# Editing a nanobody against an MSP domain-containing protein

The target is an MSP domain-containing protein from a Desulfobacteraceae bacterium.

Target sequence: MNPKVARLIGQAGDTIETDITITPPAINKFDITSVEAKDGAHIRFKMGEKVKSDPQRFILHISNLKPDPGRYFDKITLTTTSTLSPEISIRVFGIIREK

Starting nanobody, numbered sequentially along the chain: EVQLVESGGGVVQPGGSLRLSCVASRIPVGRYSMAWYRQTPGNQRDWLATIFRYDWTNYADSVKGRFTVSRDNAKNTVYLQMNSLRPEDTALYYCRDQRHGYWGQGTLVTVSS

This is the structural model for those sequences.
């Protein structure tokens, strides 16, 4: 899989969100067994509902929780039932500017 | 340091129900993904269900519709409600802290006629 990066860039007080799509290879269907942040202090994350046109696809919704300007780095690790792709890492960068 | 203690296992007839509990110490169960696994002799532990941070859930196909994972943050406890139990559900059931990898010691469920 290509490296996945979530960028949460915007102004303090705004709603700042991004989505990360995870598409299992067609031959290797799997389930997500955990989703955990390394730090977790500045982000909220939630798995979205399945896309009907591609039910193997997973969408992870990631939101900024930092109320004040600043920068942060985090990492979300998903674990799976796949022996071929047991972990999926998402780097998270937050850049929250003054208005 | 972290302790996870499962309880509620026992002997039940096919078609019956059991509710398992996993009481955690030194971690808040609402902050991390908490999961249930089961193991039969000679096999790896099989994932069954996860309750994620913010209370969304996912289930293995073999238990979807029959098992429900939940938690009570005030009691720092994770539950597994097991309905429509079958003989093949006989196993040692574990809860697991998915963030830190801690396991409980397990609680035995036997489904027999």
């Amino acid at each position: 899989m290509n490296p996945k990066v979530a960028r949460l860039i915007g102004q303090a007080g705004d709603t700042i969100e991004t989505d990360i799509t995870i598409t299992p290879p067609a031959i290797n269907k799997f389930d997500i067994t955990s989703v955990e942040a390394k730090d977790g202090a500045h982000i909220r994350f939630k798995m979205g509902e399945k896309v009907k046109s591609d039910p193997q696809r997973f969408i992870l919704h990631i939101s900024n929780l930092k109320p004040d300007p600043g920068r942060y780095f985090d990492k979300i690790t998903l674990t799976t039932t796949s022996t071929l792709s047991p972990e999926i890492s998402i780097r998270v960068f937050g850049i929250i500017r003054e208005k | 340091e972290v302790q996870l203690v499962e309880s509620g296992g026992g002997v039940v007839q096919p078609g019956g129900s059991l509710r398992l509990s996993c009481v955690a110490s030194r971690i808040p169960v609402g902050r991390y993904s908490m999961a249930w696994y089961r193991q039969t002799p000679g096999n790896q532990r099989d994932w069954l269900a996860t309750i994620f941070r913010y209370d969304w859930t996912n289930y293995a196909d073999s238990v979807k519709g029959r098992f429900t994972v939940s938690r009570d943050n005030a009691k720092n406890t994770v539950y597994l409600q097991m309905n429509s139990l079958r003989p093949e559900d006989t196993a040692l059931y574990y809860c697991r802290d998915q963030r830190h990898g801690y396991w409980g010691q397990g609680t035995l469920v036997t489904v027999s006629s």

Every structure and change in binding described here is a computed prediction, not a measurement.

Candidate 1. The edit is aspartate in place of the binder's Gly30, a CDR1 residue with no steady hold on the target. Against the incumbent, here the starting design, it likely ties on binding. Asp30 finds no lasting partner either, and the edit is not kept.

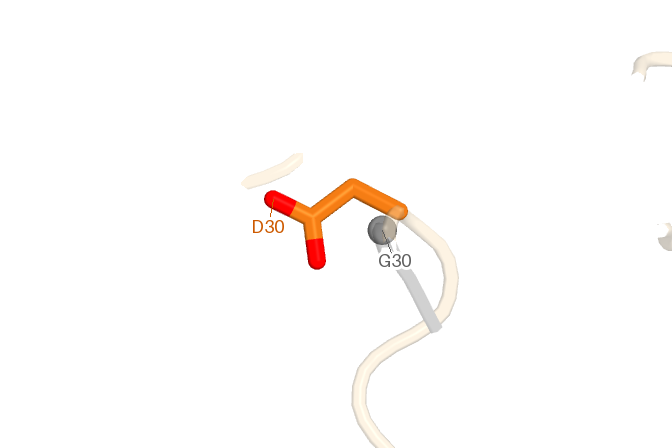
Aspartate in place of Gly30, with no target residue near enough to draw; close-ups show old side chains in gray, new ones in orange and target residues in blue. Each close-up shows one of several predicted models, with close polar atoms joined by dashes; the text follows the consensus of the predictions, so the two can differ.

Candidate 2. Leucine goes in place of Trp56 in CDR2, and lysine in place of Arg99 in CDR3. The tryptophan lies against the target's Val35, Lys46 and Met47, while the arginine touches its Glu36 and hydrogen-bonds to its Lys38 backbone. With these edits, predicted binding appears enhanced, and both are kept. Leu56 meets the target's Met47, Gly48 and Glu49, and Lys99 stays on Glu36 but bonds to the Ala37 backbone. The binder's Tyr32, Phe52 and Tyr54 gain the target's Glu36, Met47 and Lys46 respectively, though Phe52 leaves Thr33. A smaller residue at 56 may let its neighbours settle closer, but this candidate cannot separate the edits.

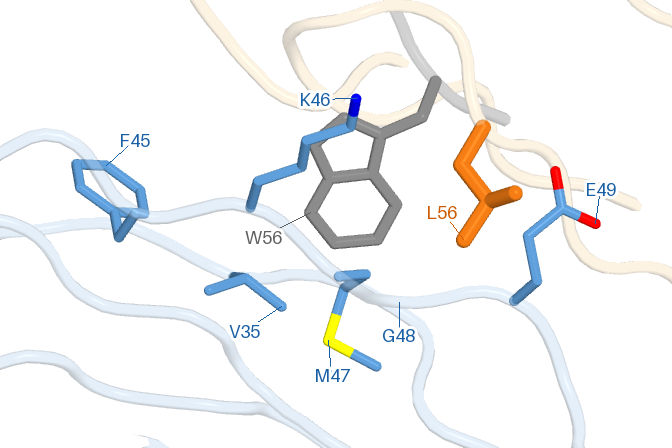
Leucine in place of Trp56, with the target's Val35 and Phe45 through Glu49.

Candidate 3. The edit is aspartate in place of Gly101, a CDR3 residue with no regular target contact. Under this edit, predicted affinity goes up, and it joins the incumbent. Asp101 also stays clear of the target. Nearby, the binder's Gln98 trades a hydrogen bond to the target's Thr33 backbone for contact with Thr79. The contacts do not explain the gain.

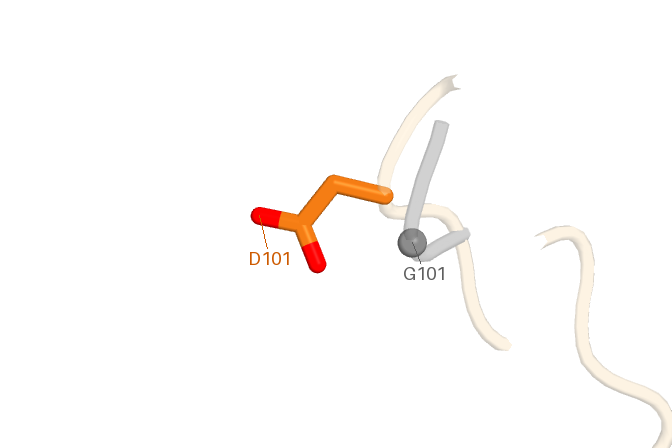
Aspartate in place of Gly101, with no target residue close enough to show.

Candidate 4. Alanine goes in place of Ser33 in CDR1, and phenylalanine in place of Tyr54 in CDR2. The serine touches the target's Ser34 and hydrogen-bonds to its Val35 backbone and Glu36; the tyrosine rests on its Arg44, Phe45 and Lys46. Against the incumbent, the pair likely loses on binding by a wide margin and is dropped. No reliable bound arrangement emerges. Each edit removes a hydroxyl, and the serine's is the stronger suspect given its hydrogen bonds, but neither edit is tested alone.

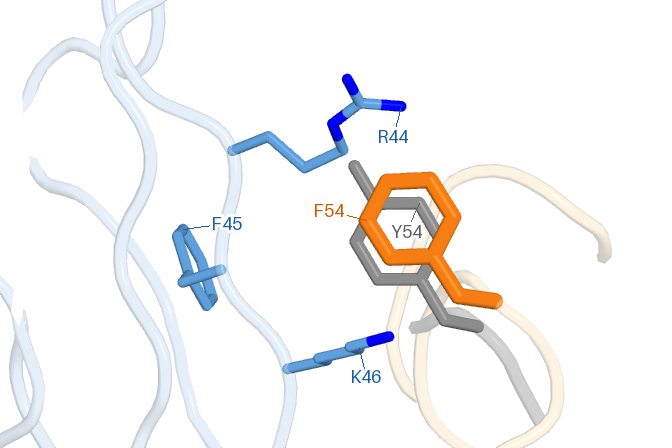
Phenylalanine in place of Tyr54, with the target's Arg44, Phe45 and Lys46.

Candidate 5. The edit is isoleucine in place of Arg53, a CDR2 residue that only grazes the target's Phe45. In its presence, predicted binding appears greatly diminished, and the incumbent stands. The nanobody can no longer be placed on the target with confidence. So faint a contact does not account for this; perhaps the arginine supports the shape of CDR2.

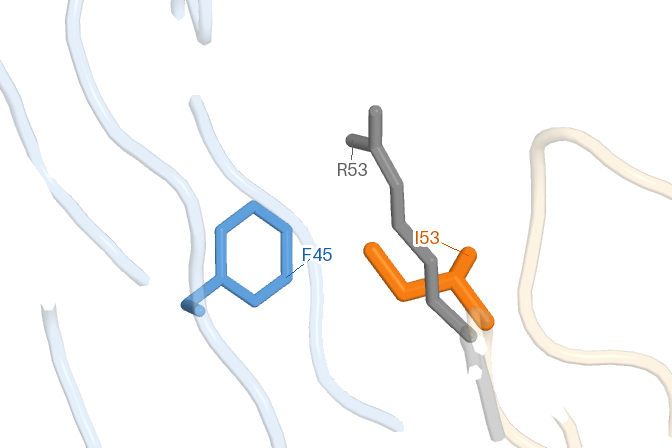
Isoleucine in place of Arg53, beside the target's Phe45.

Candidate 6. Aspartate goes in place of the binder's Gly30 again, along with serine in place of Leu56. The glycine has no steady partner, and the leucine lies along the target's Met47, Gly48 and Glu49. Under these edits, predicted affinity goes up, and both are carried forward. Asp30 remains unengaged, while Ser56 hydrogen-bonds to the target's Met47 backbone. Since Asp30 alone tied earlier, the serine is the probable cause: exposed backbone on this strand may suit a small polar partner better than a hydrocarbon.

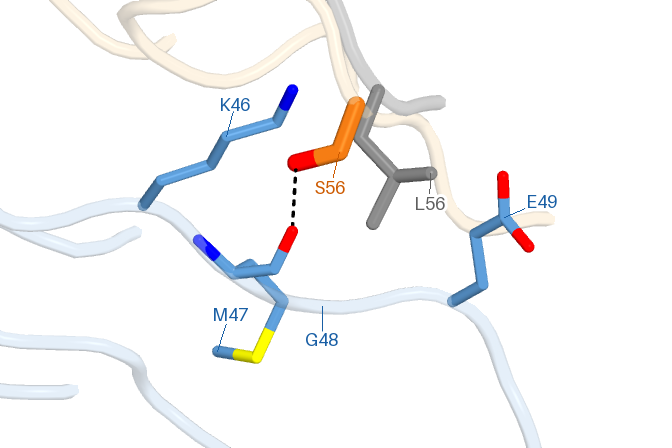
Serine in place of Leu56, with the target's Lys46, Met47, Gly48 and Glu49.

Candidate 7. Phenylalanine goes in place of the binder's Ser33, and glycine in place of Phe52 in CDR2. The serine bonds to the target's Val35 and Glu36, and the ring of Phe52 covers its Ile32, Ser34, Val35 and Met47. Against the incumbent, the pair likely loses heavily on binding and is discarded. The modelled complex is too uncertain to read. One edit puts bulk into a close polar site and the other strips a largely hydrophobic patch of its cover, so either could be responsible.

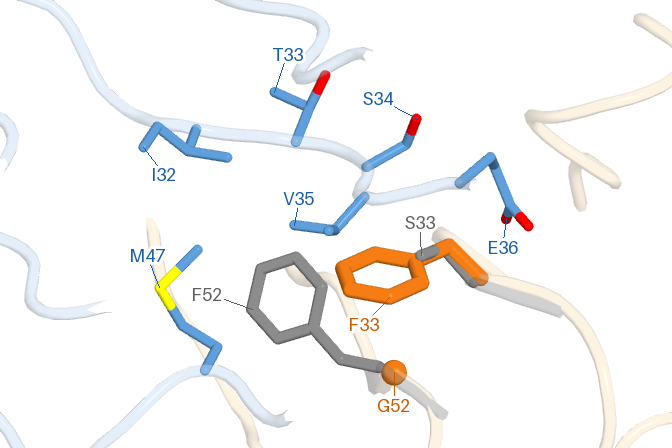
Phenylalanine in place of Ser33 and glycine in place of Phe52, laid onto the earlier design's pose, with the target's Ile32 through Glu36 and Met47.

Candidate 8. Isoleucine goes in place of the binder's Ser56, which bonds to the target's Met47 backbone, and leucine in place of Lys99, which touches Glu36 and bonds to the Ala37 backbone. With these edits, predicted binding appears diminished, and neither is kept. Ile56 leans on the target's Lys46 and Met47 and Leu99 on its Glu36, but neither side chain can hydrogen-bond. The binder's Tyr54 also leaves the target's Phe45, while Phe52 regains Thr33. Losing polar bonds, or the positive charge beside Glu36, plausibly outweighs the new packing.

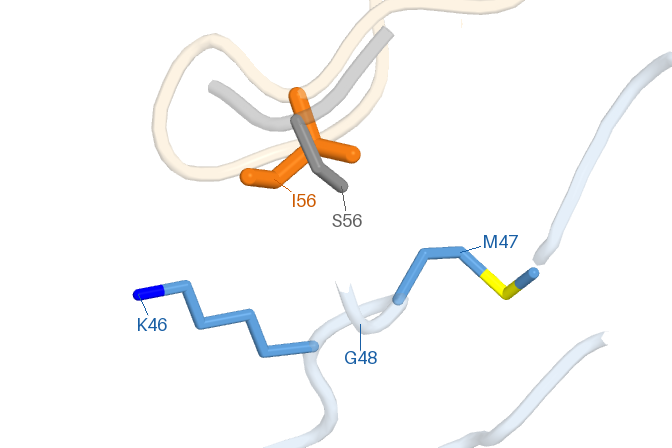
Isoleucine in place of Ser56, with the target's Lys46, Met47 and Gly48.

Candidate 9. Asparagine goes in place of the binder's Phe52, and glutamate in place of Gln98. The ring covers the patch around the target's Val35 and Met47, and the glutamine touches its Ser34 and Thr79. Under these edits, predicted affinity goes down sharply, so the incumbent stays. There is no trustworthy pose to inspect. A polar amide may serve the hydrophobic patch poorly, or a new charge at the interface may be costly.

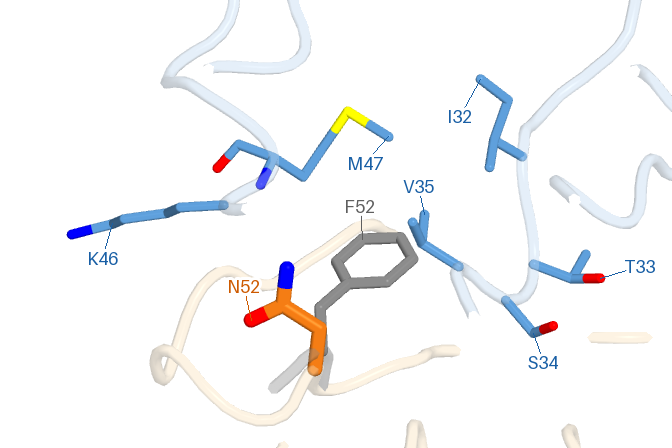
Asparagine in place of Phe52, laid onto the earlier design's pose, with the target's Ile32 through Val35, Lys46 and Met47.

Candidate 10. Glycine goes in place of the binder's Asp30, which has no steady contact, and arginine in place of Lys99, which meets the target's Glu36 and Ala37. Against the incumbent, these reversions likely tie on binding and are not adopted. Gly30 stays unengaged, and Arg99 reproduces the lysine's contacts, although the binder's Asp97 now comes close to the like-charged Glu36. Either basic residue seems acceptable at 99.

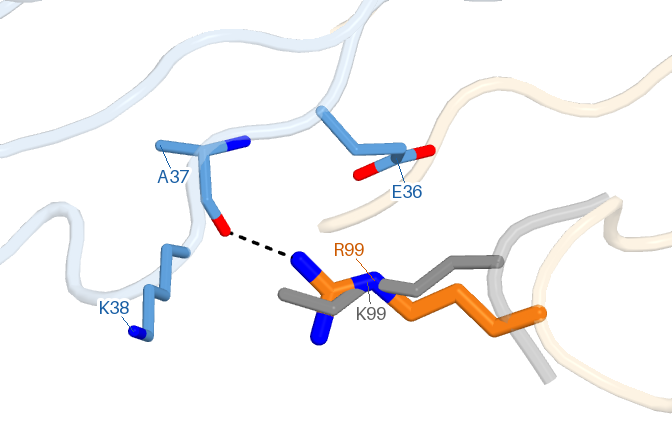
Arginine in place of Lys99, with the target's Glu36, Ala37 and Lys38.

Candidate 11. The edit is lysine in place of Arg31, a CDR1 residue that just brushes the target's Glu36. In its presence, predicted binding appears unaffected, and Arg31 stays. The lysine has the same charge and the same marginal contact, which probably explains the tie.

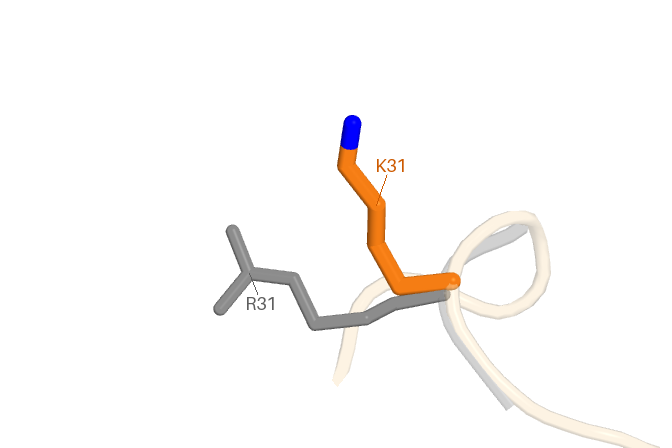
Lysine in place of Arg31, with no target residue near enough to draw.

Candidate 12. Serine goes in place of the binder's Tyr54, which spans the target's Arg44 to Lys46, and tyrosine in place of Gln98, which touches its Ser34 and Thr79. Under these edits, predicted affinity falls steeply, and both are dropped. Ser54 reaches only Lys46. Tyr98 keeps the glutamine's partners and adds packing and a hydrogen bond to the target's Thr33, while the binder's Lys64 nears the target's like-charged Lys50. Lost aromatic coverage is a plausible cause, though the bulkier residue at 98 may share the blame. Added contacts need not improve a design.

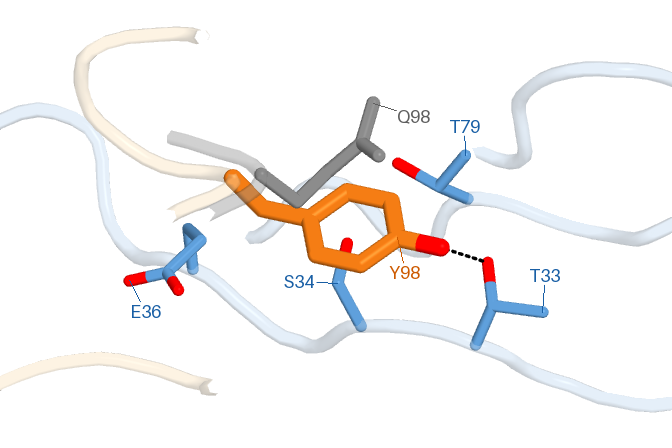
Tyrosine in place of Gln98, with the target's Thr33, Ser34, Glu36 and Thr79.

Candidate 13. The edit is tyrosine in place of the binder's Ser33, which touches the target's Ser34 and bonds to its Val35 and Glu36. Against the incumbent, it likely loses on binding by a large margin and is rejected. No dependable binding pose is found. Tyrosine keeps a hydroxyl but carries it at the far end of a ring. With the alanine and phenylalanine candidates, this suggests a site that needs both small size and hydrogen bonding, although only tyrosine is tested alone.

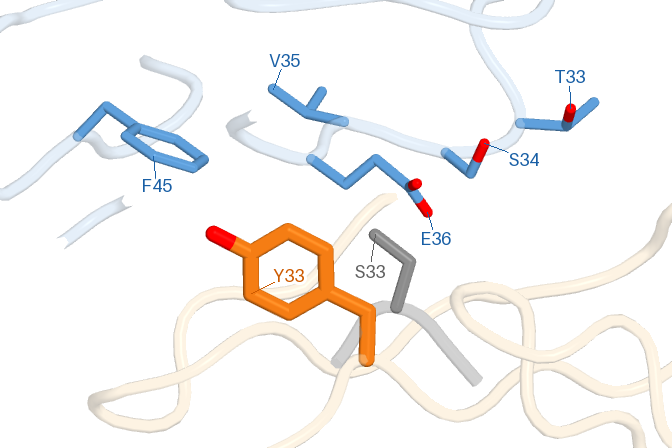
Tyrosine in place of Ser33, with the target's Thr33 through Glu36 and Phe45.

Candidate 14. Arginine goes in place of Tyr32 in CDR1, and lysine in place of Thr50 in CDR2. The tyrosine rests on the target's Glu36; the threonine sits against its Thr33 and bonds to that residue's backbone. With these edits, predicted binding appears much diminished, and the incumbent is unchanged. How the two proteins would meet is left uncertain. A long charged side chain may not fit where threonine approaches the strand so closely, but the edit at 32 could also matter.

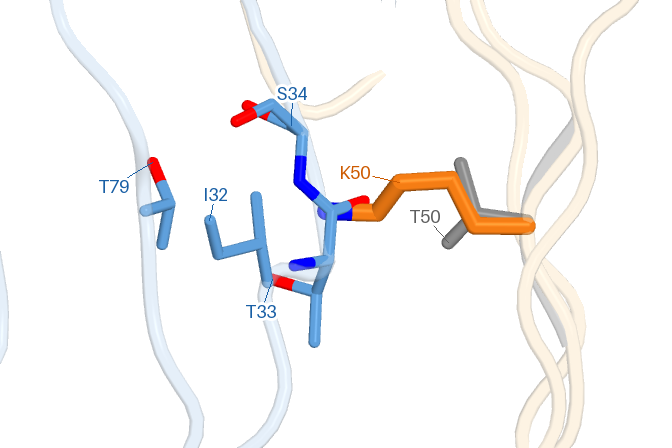
Lysine in place of Thr50, laid onto the earlier design's pose, with the target's Ile32, Thr33, Ser34 and Thr79.

Candidate 15. Valine goes in place of the binder's Thr50, which bonds to the target's Thr33 backbone, and methionine in place of Phe52, which covers its Ile32, Ser34, Val35 and Met47. Under these edits, predicted affinity goes down, and neither is retained. Val50 still touches Thr33 but lacks the bonding hydroxyl, and Met52 holds only Val35 and Met47. The binder's Asn58 also loses a hydrogen bond to the target's Asp31. These conservative edits preserve a pose, but the missing bonds and narrower coverage probably weaken it.

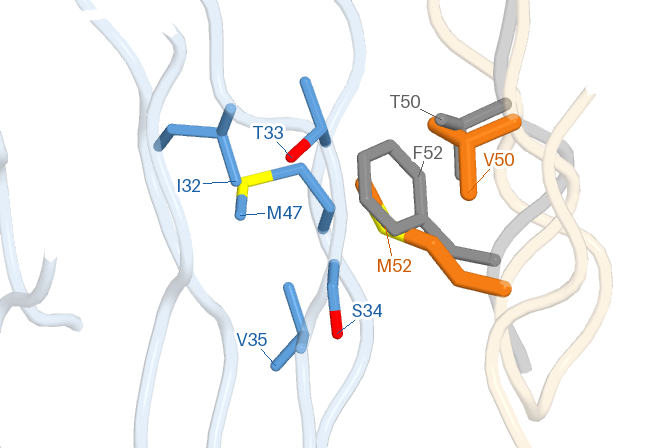
Methionine in place of Phe52 and valine in place of Thr50, with the target's Ile32 through Val35 and Met47.

Candidate 16. The sole edit is arginine in place of the binder's Lys99, which touches the target's Glu36 and bonds to its Ala37 backbone. Against the incumbent, it likely ties on binding, and lysine stays. Arg99 keeps Glu36 but this time lacks the backbone bond, suggesting that the bond is dispensable. The tie also hints that candidate 2 owed its gain to position 56.

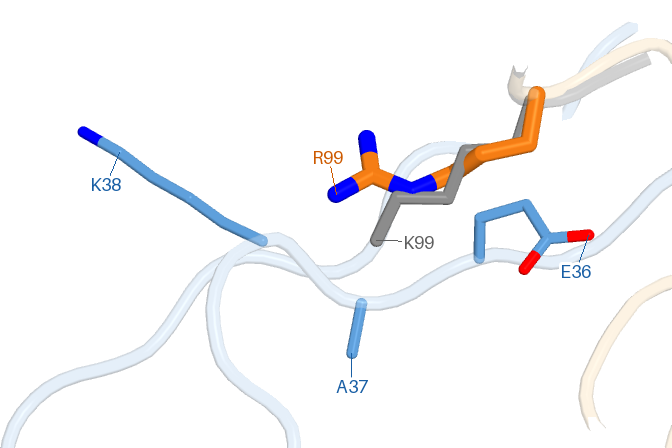
Arginine in place of Lys99, beside the target's Glu36, Ala37 and Lys38.

Candidate 17. The edit is aspartate in place of the same Lys99, the binder's positive charge beside the target's Glu36. In its presence, predicted binding appears severely diminished, and it is set aside. Asp99 presses a negative charge against Glu36 and makes no bond to Ala37. The binder's Ser33 loses its hydrogen bonds to Glu36, while Phe52 and Gln98 pick up the target's Thr33. Repulsion probably disturbs the neighbouring polar network, a reading consistent with lysine and arginine tying and the leucine candidate faring worse.

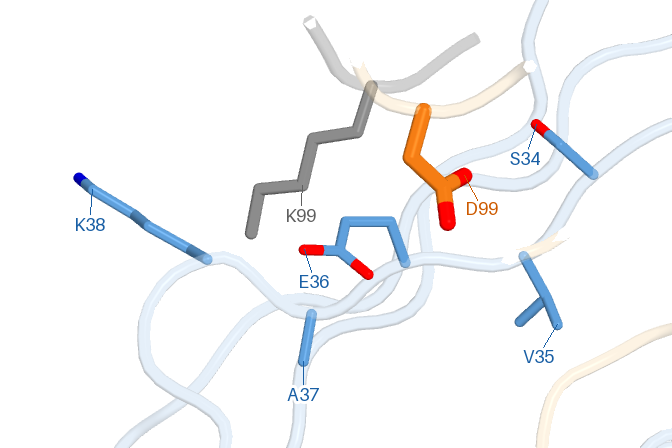
Aspartate in place of Lys99, with the target's Ser34 through Lys38.

Candidate 18. Phenylalanine goes in place of Ala35 in CDR1, which only skims the target's Thr33, and tyrosine in place of Phe52, which covers the patch around its Val35 and Met47. Under these edits, predicted affinity drops greatly, and the incumbent stands. The prediction settles on no credible complex. A ring at 35 may crowd the interface, or the added hydroxyl at 52 may lack room; the two cannot be separated.

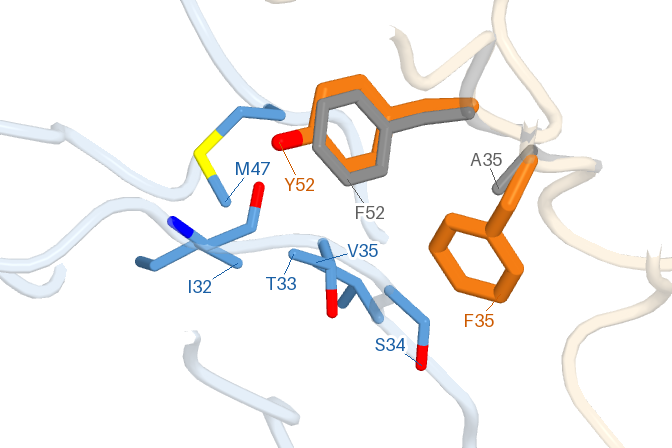
Tyrosine in place of Phe52 and phenylalanine in place of Ala35, laid onto the earlier design's pose, with the target's Ile32 through Val35 and Met47.

The best design overall is candidate 6, which differs from the start by Asp30, Ser56, Lys99 and Asp101. It is predicted to bind far better than the starting nanobody, with a confidently modelled interface.

Final sequence: EVQLVESGGGVVQPGGSLRLSCVASRIPVDRYSMAWYRQTPGNQRDWLATIFRYDSTNYADSVKGRFTVSRDNAKNTVYLQMNSLRPEDTALYYCRDQKHDYWGQGTLVTVSS

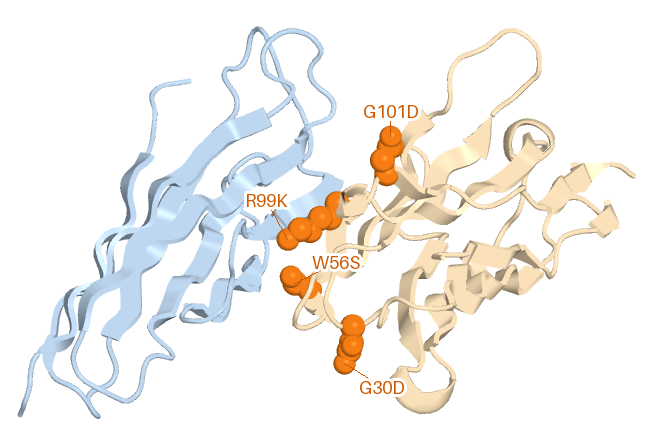
The whole final complex, with the target in pale blue, the binder in pale orange and side chains that differ from the start as orange spheres.

The predictions favor a binder that meets the target's exposed backbone with compact polar side chains: Ser33 at the target's Val35 and Glu36, Thr50 at its Thr33, Asn58 at its Ile32, and Ser56 at its Met47. Aromatic residues supply the packing, with Phe52 over the target's Val35 and Met47, Tyr54 along Arg44 to Lys46, Tyr32 on Glu36, and the framework's Trp47 against Asp31, Thr33 and Thr81. The binder's Gln98 covers the target's Ser34 and Thr79. Much of this rests on paired edits, and Trp47 and Asn58 are never varied.

Beside the target's Glu36, the predictions favor lysine or arginine at binder position 99. They also favor Arg53 and Asp101 for reasons the contacts leave open, while tolerating glycine or aspartate at 30 and lysine at 31. The clearest things to avoid are a large ring at 33, a negative charge at 99 and isoleucine at 53. With less certainty, the predictions also argue against removing the hydroxyls at 33, 50 and 56, or replacing the aromatic residues at 52 and 54.